Q: What is the target?

A: It is a head-to-tail stopper protein from Hyphomicrobiales, possibly just one domain of it. The site combines its N-terminal helical stretch with nearby strands and loops. All structures and outcomes here are predictions, with no binding measurements behind them.

Q: The target sequence is: MSAVPSAAAAQQRAYRRQFAKSGETVTFRRGTGPTGRNISVRARVTTFRADEIVGDIQQSDLKVVVLAEDVTFDPPFEKGDRILVHGRTMTIVGPPNDKTRRVGGVLIAYEFAVRG

The starting binder, a 93-residue minibinder, is: VDLVELFNQFRLQDDFPGSDEDDIVETFEDFIEVFIAQGTSTTELLAQLLQAMTLIDQSPSVSRKRRRRLRRAFQRLFRKLIKRALSSDDDLQ

Modelled complex:
Amino acid sequence: MSAVPSAAAAQQRAYRRQFAKSGETVTFRRGTGPTGRNISVRARVTTFRADEIVGDIQQSDLKVVVLAEDVTFDPPFEKGDRILVHGRTMTIVGPPNDKTRRVGGVLIAYEFAVRG
Amino acid sequence: VDLVELFNQFRLQDDFPGSDEDDIVETFEDFIEVFIAQGTSTTELLAQLLQAMTLIDQSPSVSRKRRRRLRRAFQRLFRKLIKRALSSDDDLQ
């Protein structure tokens, strides 16, 4: 058994450290009513820069980056999924980016927009 | 995956906008330890750090404040790795 962490594990630790300092825990909700499910995910919630407002992204949307390890739903995302943040229920807009935050094939984090 | 690729992901994704110099150093020290354990030579890691520092200077999309923090952090990493290389000449293992 190797005692040496992988590059992916090291990047996961880096994300955990930073999200603990400058991120927040938010609720990822699937479904409605009494059968709905809530999971806690560590996230960074920010606004989009002017140069990021393209396609269906609106100026009032929030950019959310979520640690992939926290997303235990299967599938990880579905139409109608919501993020509960800052006392508001916001709808996930468009497909999440699961491409750019990878190390050695391991997904570190998702990025997506939410709208409320 | 190498150190330059990890640096580009760190630089381009802006996931750590509040990272101070110490956080950047700590993060990349972890990466360096992984690559050393996987057999990457200190000389190759020094070359990769130099390449990453060159990319900092060629990064107009990164704010001036963030470039300064990245440069200072990577200079510290470079010095630490040089010290490691000099010390490893004395290591029996």
């Amino acid at each position: 058994m190797s005692a040496v962490p992988s590059a992916a594990a090291a990047q996961q630790r880096a994300y955990r450290r930073q999200f603990a300092k400058s991120g927040e825990t938010v609720t990822f909700r699937r479904g409605t009513g009494p059968t709905g499910r809530n999971i806690s995910v560590r996230a960074r919630v920010t606004t989009f820069r002017a140069d990021e407002i393209v396609g269906d992204i609106q100026q009032s949307d929030l950019k959310v980056v979520v640690l992939a390890e926290d997303v235990t739903f299967d599938p990880p995302f579905e139409k109608g999924d919501r993020i509960l943040v800052h006392g508001r229920t916001m709808t996930i807009v468009g497909p999440p980016n699961d491409k750019t935050r990878r190390v050695g094939g391991v997904l570190i984090a998702y990025e997506f927009a939410v709208r409320g | 995956v190498d150190l330059v690729e990890l640096f580009n992901q760190f630089r381009l994704q802006d996931d750590f906008p509040g990272s101070d110099e110490d956080d950047i150093v700590e993060t990349f020290e972890d990466f360096i330890e992984v690559f050393i354990a996987q057999g990457t030579s200190t000389t190759e890691l020094l070359a990769q750090l130099l390449q990453a520092m060159t990319l900092i200077d060629q990064s107009p999309s990164v704010s001036r404040k963030r470039r300064r923090r990245l440069r200072r952090a990577f200079q510290r990493l470079f010095r630490k790795l040089i010290k490691r290389a000099l010390s490893s000449d004395d290591d029996l293992q």

How are changes judged?

A: Each round is compared with the reference, the best design so far, initially this one. Residues are the binder's unless labelled as the target's.

Q: What happens in round 1, with Leu6Met, Pro17Ile and Glu26Met?

A: It scores below the reference. Leu6 in helix 1 rests against target Val103, loop residue Pro17 against target Arg44, and Glu26 in helix 2 pairs with target Arg17. The variant has no reliable placement, so the cause stays open.

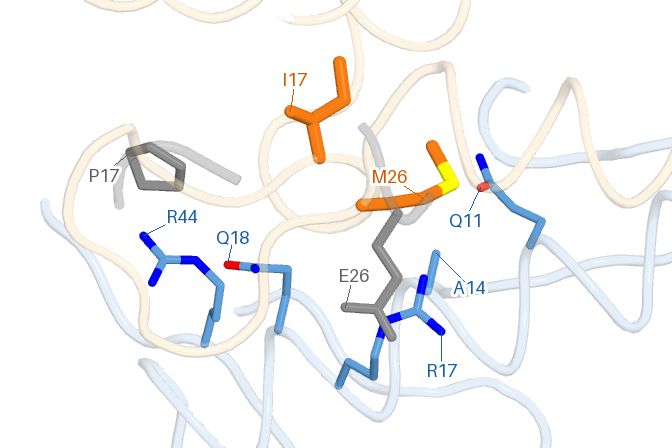
Glu26Met and Pro17Ile overlaid on the earlier pose near target Arg17 and Arg44, with old side chains gray, new ones orange and target residues blue. Dashes in these pictures mark polar contacts in a single prediction; some don't hold up in repeat predictions, and the text doesn't count them.

Q: Round 2 tries Asp15Tyr, Asp23Gln and Val34Ser. How does it fare?

A: Far below the reference. Loop residue Asp15 forms a salt bridge with target Arg101, as Asp23 in helix 2 does with target Lys21. Val34, further along, lies against target Pro5, Ser6 and Ala10. Removing charge and nonpolar surface together may explain why the docking becomes uncertain.

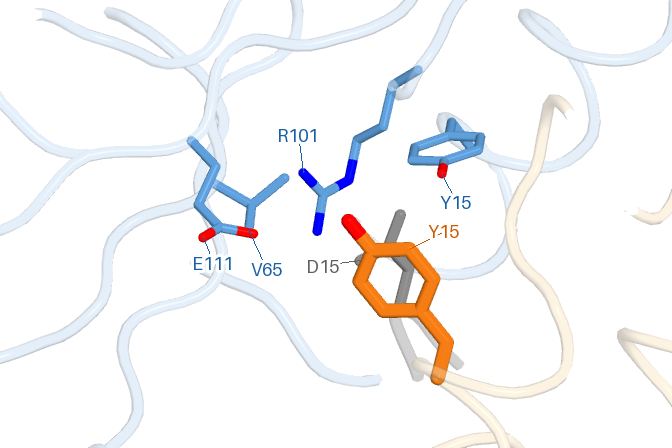
Asp15Tyr overlaid on the earlier pose near target Tyr15 and Arg101.

Q: And Asp14Asn with Phe31Met in round 3?

A: The pair scores far below, without a dependable pose. Loop residue Asp14 only grazes target Arg49, whereas Phe31 in helix 2 sits against target Ala10 and Gln11. Flexible methionine may substitute poorly for that flat ring.

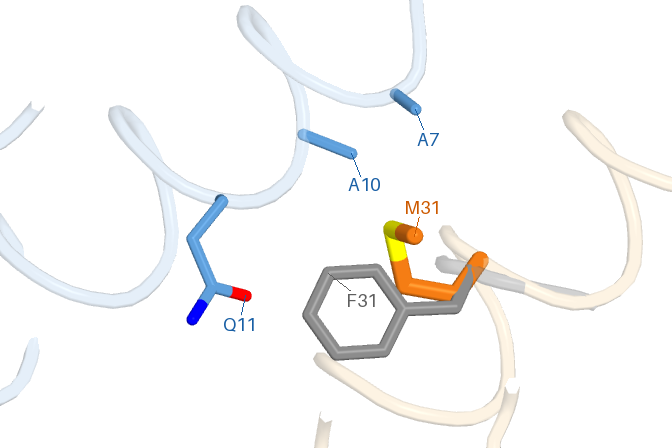
Phe31Met beside target Ala10 and Gln11.

Q: Round 4 makes Ser19Gly, Phe31Ile and Ala37Val.

A: That scores below the reference, again with uncertain placement. Ser19 in the loop brushes target Gln18, and Ala37 in helix 2 has no lasting contact. Suspicion falls on the lost Phe31 ring, though nothing isolates it here.

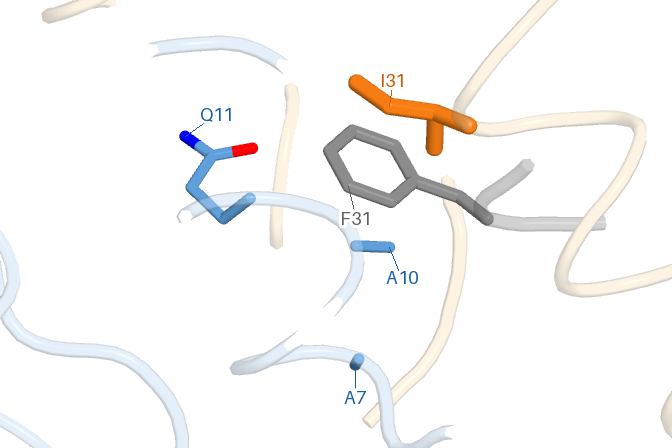
Phe31Ile beside target Ala10 and Gln11.

Q: What about Gly18Tyr and Val34Met in round 5?

A: They score below. Gly18 in the loop has no stable contact, while Val34 already fits against the target's N-terminal stretch. Either larger side chain might crowd its surroundings, but the pose is too uncertain to tell.

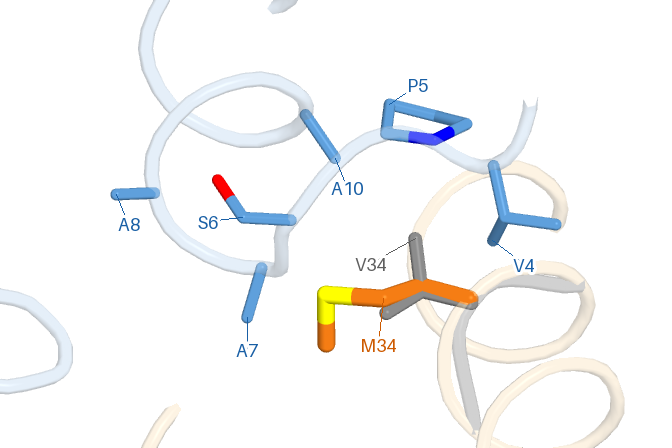
Val34Met overlaid on the earlier pose near target Pro5, Ser6 and Ala10.

Q: Round 6 combines Thr27Asp, Phe31His and Val34His.

A: The score falls far below the reference, and no convincing complex emerges. Thr27 in helix 2 hydrogen-bonds to target Arg17, and the other two provide nonpolar packing. The more polar replacements probably suit this alanine-rich target surface poorly.

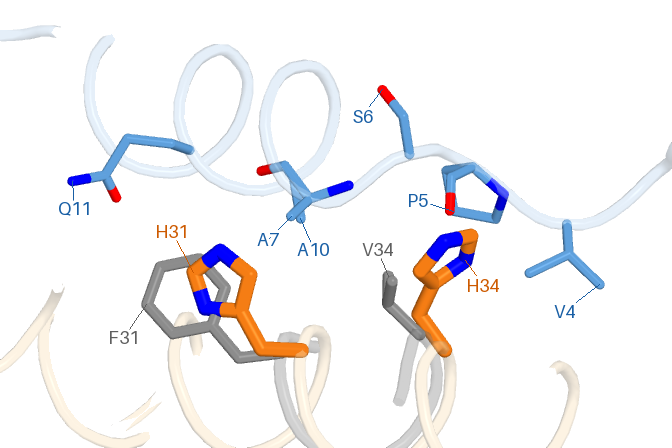
Phe31His and Val34His overlaid on the earlier pose near target Ser6, Ala10 and Gln11.

Q: How do Asp15Thr, Asp23Gln and Phe31Asn do in round 7?

A: They land far below, with no trustworthy docking. They remove the acids facing target Arg101 and Lys21 and the ring facing target Ala10; any of these losses could matter.

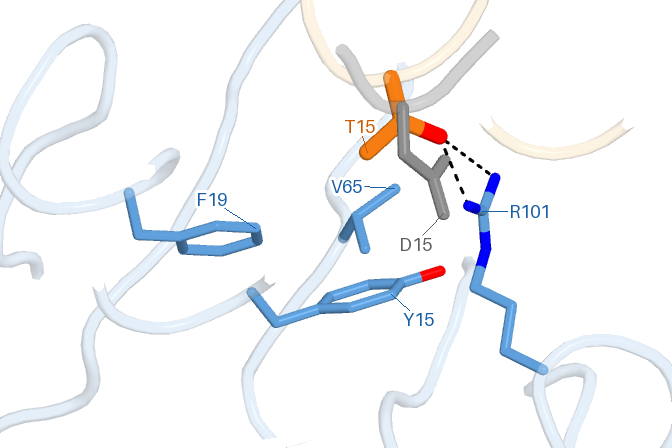
Asp15Thr near target Tyr15 and Arg101.

Q: Round 8 tests Gln13Asp alone.

A: It scores about level, so the reference stays. Loop residue Gln13 skims target Thr100 and Arg101; aspartate pairs with that arginine and hydrogen-bonds to target Tyr15. Gln9 gains a hydrogen bond to target Gln11, but Asp15 loses its own to target Tyr15, so gains and losses may cancel.

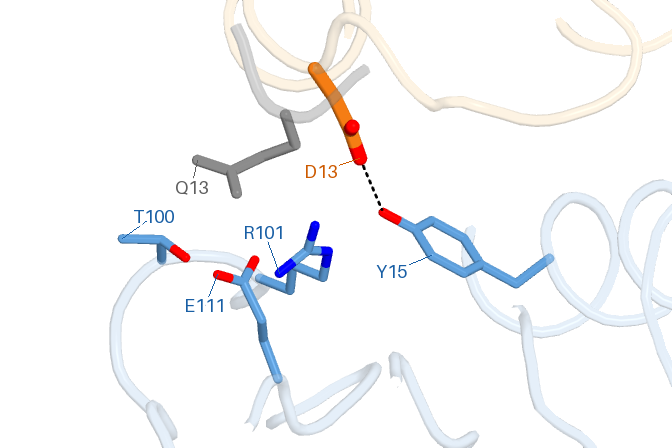
Gln13Asp near target Tyr15 and Arg101.

Q: And Phe31Thr in round 9?

A: This scores far below the reference and cannot be placed reliably. Here position 31 alone is responsible. Small, polar threonine presumably cannot cover target Ala10 and Gln11 as phenylalanine does.

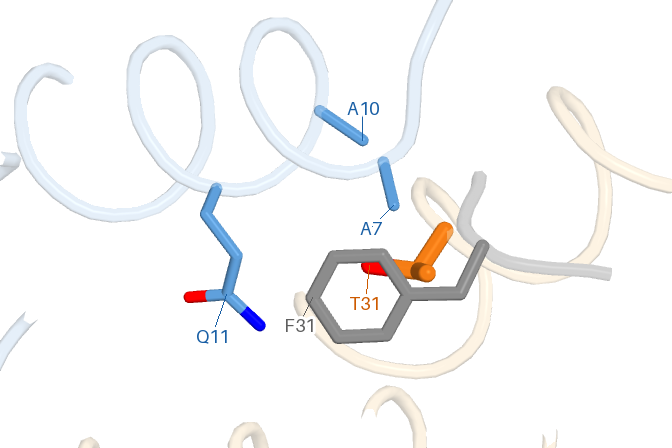
Phe31Thr beside target Ala10 and Gln11.

Q: Round 10 makes Gly18Asp, Ser19Ala and Gln38Asn.

A: It scores above and becomes the reference. Where glycine offered nothing, Asp18 forms a salt bridge with target Arg44 and a hydrogen bond to target Ser22. Ala19 still brushes target Gln18, and Asn38 in helix 2 now grazes target Val4 and Pro5. The new charge pair is a plausible contributor, though all three changes arrive together.

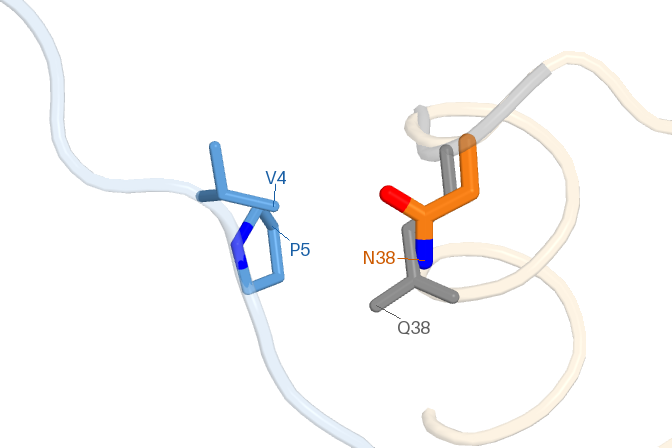
Gln38Asn near target Val4 and Pro5.

Q: What of Phe10Val, Gln13Asp and Glu26Val in round 11?

A: They score above the reference and are all kept. In helix 1, Val10 settles against target Gln11, Tyr15 and Arg101, where phenylalanine had no persistent contact, perhaps because the smaller residue fits better. Asp13, like the glutamine it replaces, holds no steady contact here. Val26 still leans on target Arg17, so the salt bridge it gives up appears dispensable.

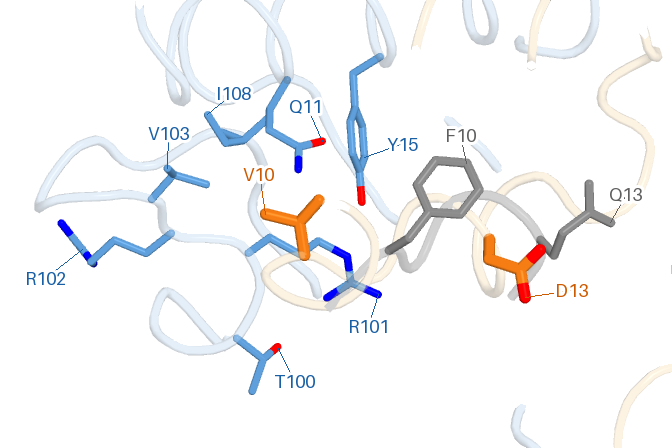
Phe10Val and Gln13Asp near target Gln11, Tyr15 and Arg101, with the old binder overlaid on the new pose.

Q: Round 12 tries Gln9Met, Leu12Phe and Phe16Met.

A: The result is below the reference. In helix 1, Met9 turns a glancing touch into packing on target Val103, but Phe12 loses leucine's contacts with target Ala14 and Tyr15. In the loop, Met16 keeps target Tyr15 and Gln18 and adds target Ala14, yet loses target Phe19 and Arg44. The losses may outweigh the gains.

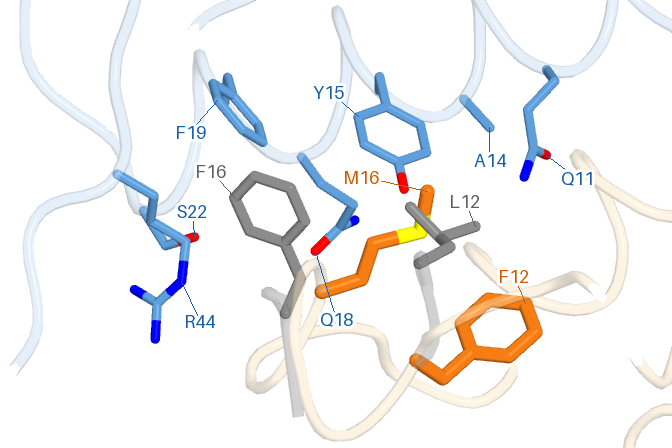
Leu12Phe and Phe16Met near target Ala14, Tyr15 and Gln18.

Q: What does Asp23Tyr do in round 13?

A: It scores far below, leaving the pose unresolved. Asp23 nestles among target Arg17, Gln18 and Lys21, hydrogen-bonding to the glutamine and pairing with the lysine. A bulky, neutral ring probably mismatches this positive patch in both size and charge.

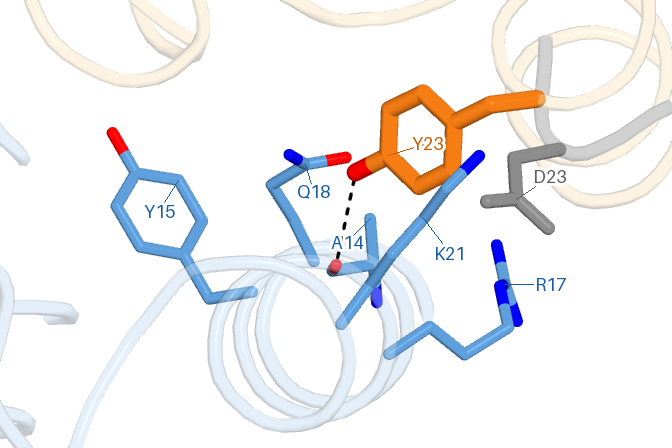
Asp23Tyr near target Arg17, Gln18 and Lys21.

Q: Round 14 pairs Phe16Tyr with Asp30Glu.

A: Together they score far below the reference. Glu30 in helix 2 keeps aspartate's salt bridges to target Arg13 and Arg17. Tyr16, like Met16 earlier, gains target Ala14 but loses target Phe19 and Arg44. These shifts hardly explain so large a drop.

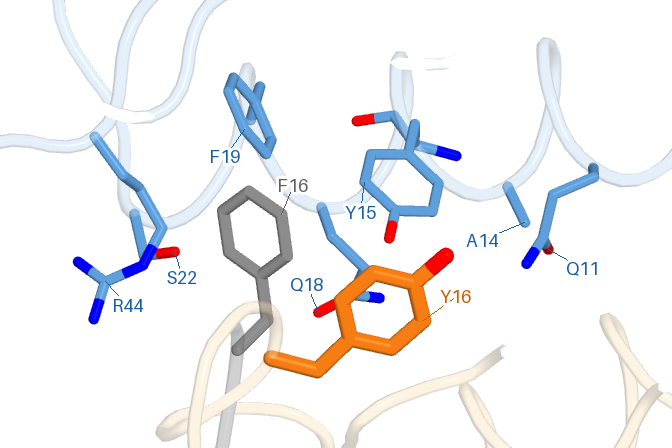
Phe16Tyr near target Tyr15, Gln18 and Phe19.

Q: And Asp15Ser with Pro17Ile in round 15?

A: This pair scores above, giving a new reference. Ser15 gives up aspartate's bonds to target Tyr15, Arg44 and Arg101 for only light contact, and Ile17 grazes target Arg44 as proline did. Elsewhere, Val1 and Leu6 gain packing on target Val103, and Gln9 hydrogen-bonds to target Gln11. The binder may be reseating; the local contacts alone do not explain the gain.

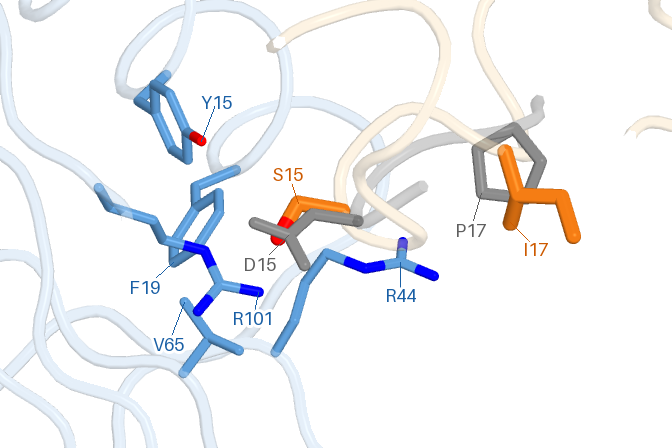
Asp15Ser and Pro17Ile near target Tyr15, Arg44 and Arg101.

Q: Round 16 tests Arg11Ala.

A: It scores above the reference and replaces it. Neither residue at this helix 1 position steadily touches the target, so the effect seems indirect. Val1, Leu6 and Phe35 gain packing on target Val4, Ala7 and Ala3 respectively, while Val34 and Ala37 leave target Pro5. Removing a positive charge may help against an arginine-rich site.

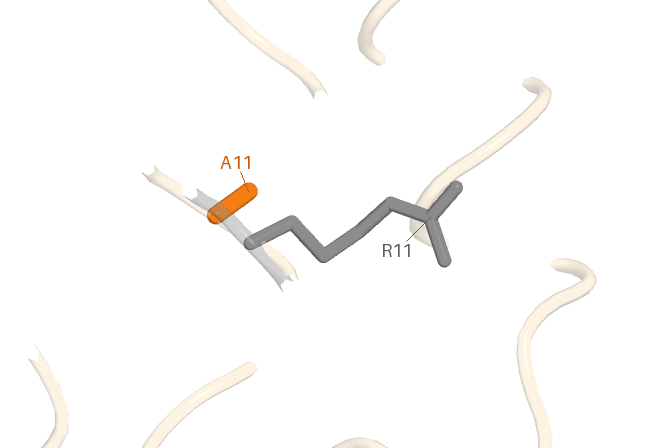
Arg11Ala, with no target residue close enough to be drawn.

Q: Round 17 makes Ser15Asp, Asp18Gly and Phe31Tyr.

A: Its score is far below the reference. Asp15 pairs with target Lys63 and Arg101 but approaches the like-charged target Glu111. Gly18 forfeits the salt bridge to target Arg44. Tyr31 hydrogen-bonds to target Gln11 but loses phenylalanine's packing on target Ala14. Each could contribute.

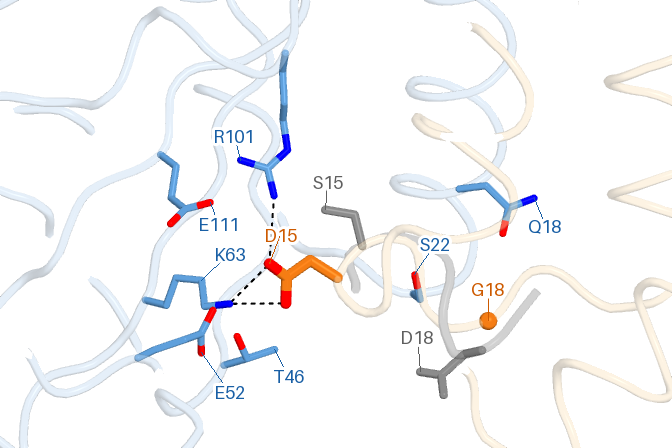
Ser15Asp and Asp18Gly near target Gln18, Lys63, Arg101 and Glu111.

Q: How about Leu6Ala, Asp14Glu and Asp18Glu in round 18?

A: They score far below. Ala6 loses leucine's packing on target Ala7 and Val103, probably being too short. Both glutamates keep their salt bridges, but Glu14 comes near target Glu111 as well as target Glu52, which may add repulsion.

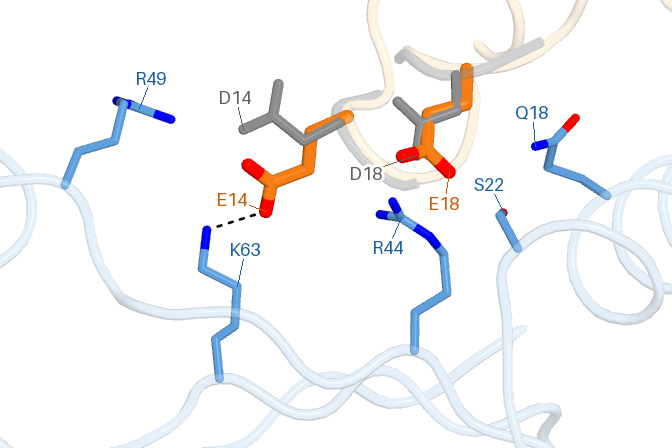
Asp14Glu and Asp18Glu near target Arg44, Arg49 and Lys63.

Q: Which design is best overall?

A: The one from round 16, which carries the changes of rounds 10, 11, 15 and 16. It scores far above the start, with a confidently predicted interface. Its sequence is: VDLVELFNQVALDDSFIDADEDDIVVTFEDFIEVFIANGTSTTELLAQLLQAMTLIDQSPSVSRKRRRRLRRAFQRLFRKLIKRALSSDDDLQ

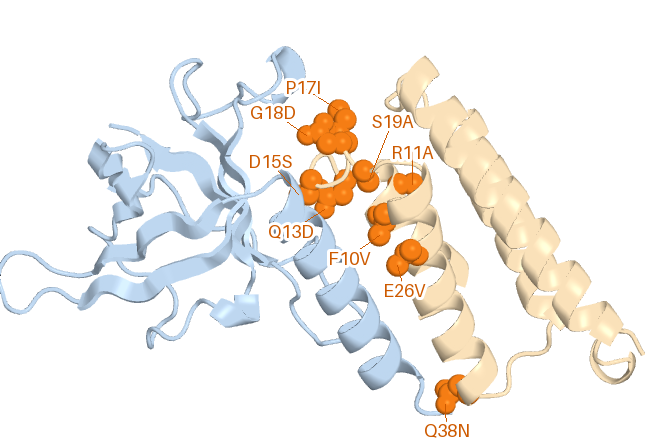
The final complex, with the target pale blue, the binder pale orange and changed side chains as orange spheres.

Q: What does this target want from a binder?

A: The predictions favor nonpolar packing along the target's N-terminal helix, flanked by acids. Phe31 covers target Ala10, Gln11 and Ala14, and Phe16 covers target Ala14, Tyr15 and Gln18. Val1, Leu6, Val34 and Phe35 extend the packing toward the target's N-terminus and its Val103, while Gln9 and Thr27 supply hydrogen bonds.

Aspartates meet the positive charges: Asp13 pairs with target Arg101, Asp14 with target Arg49 and Lys63, Asp18 with target Arg44, Asp23 with target Lys21, and Asp30 with target Arg13 and Arg17. Alanine is preferred to arginine at position 11.

The clearest things to avoid are a small polar residue at 31 and a bulky neutral one at 23. More tentatively, since these come from combined changes, the predictions favor keeping Leu6 and Phe16, and holding additional negative charge away from target Glu111.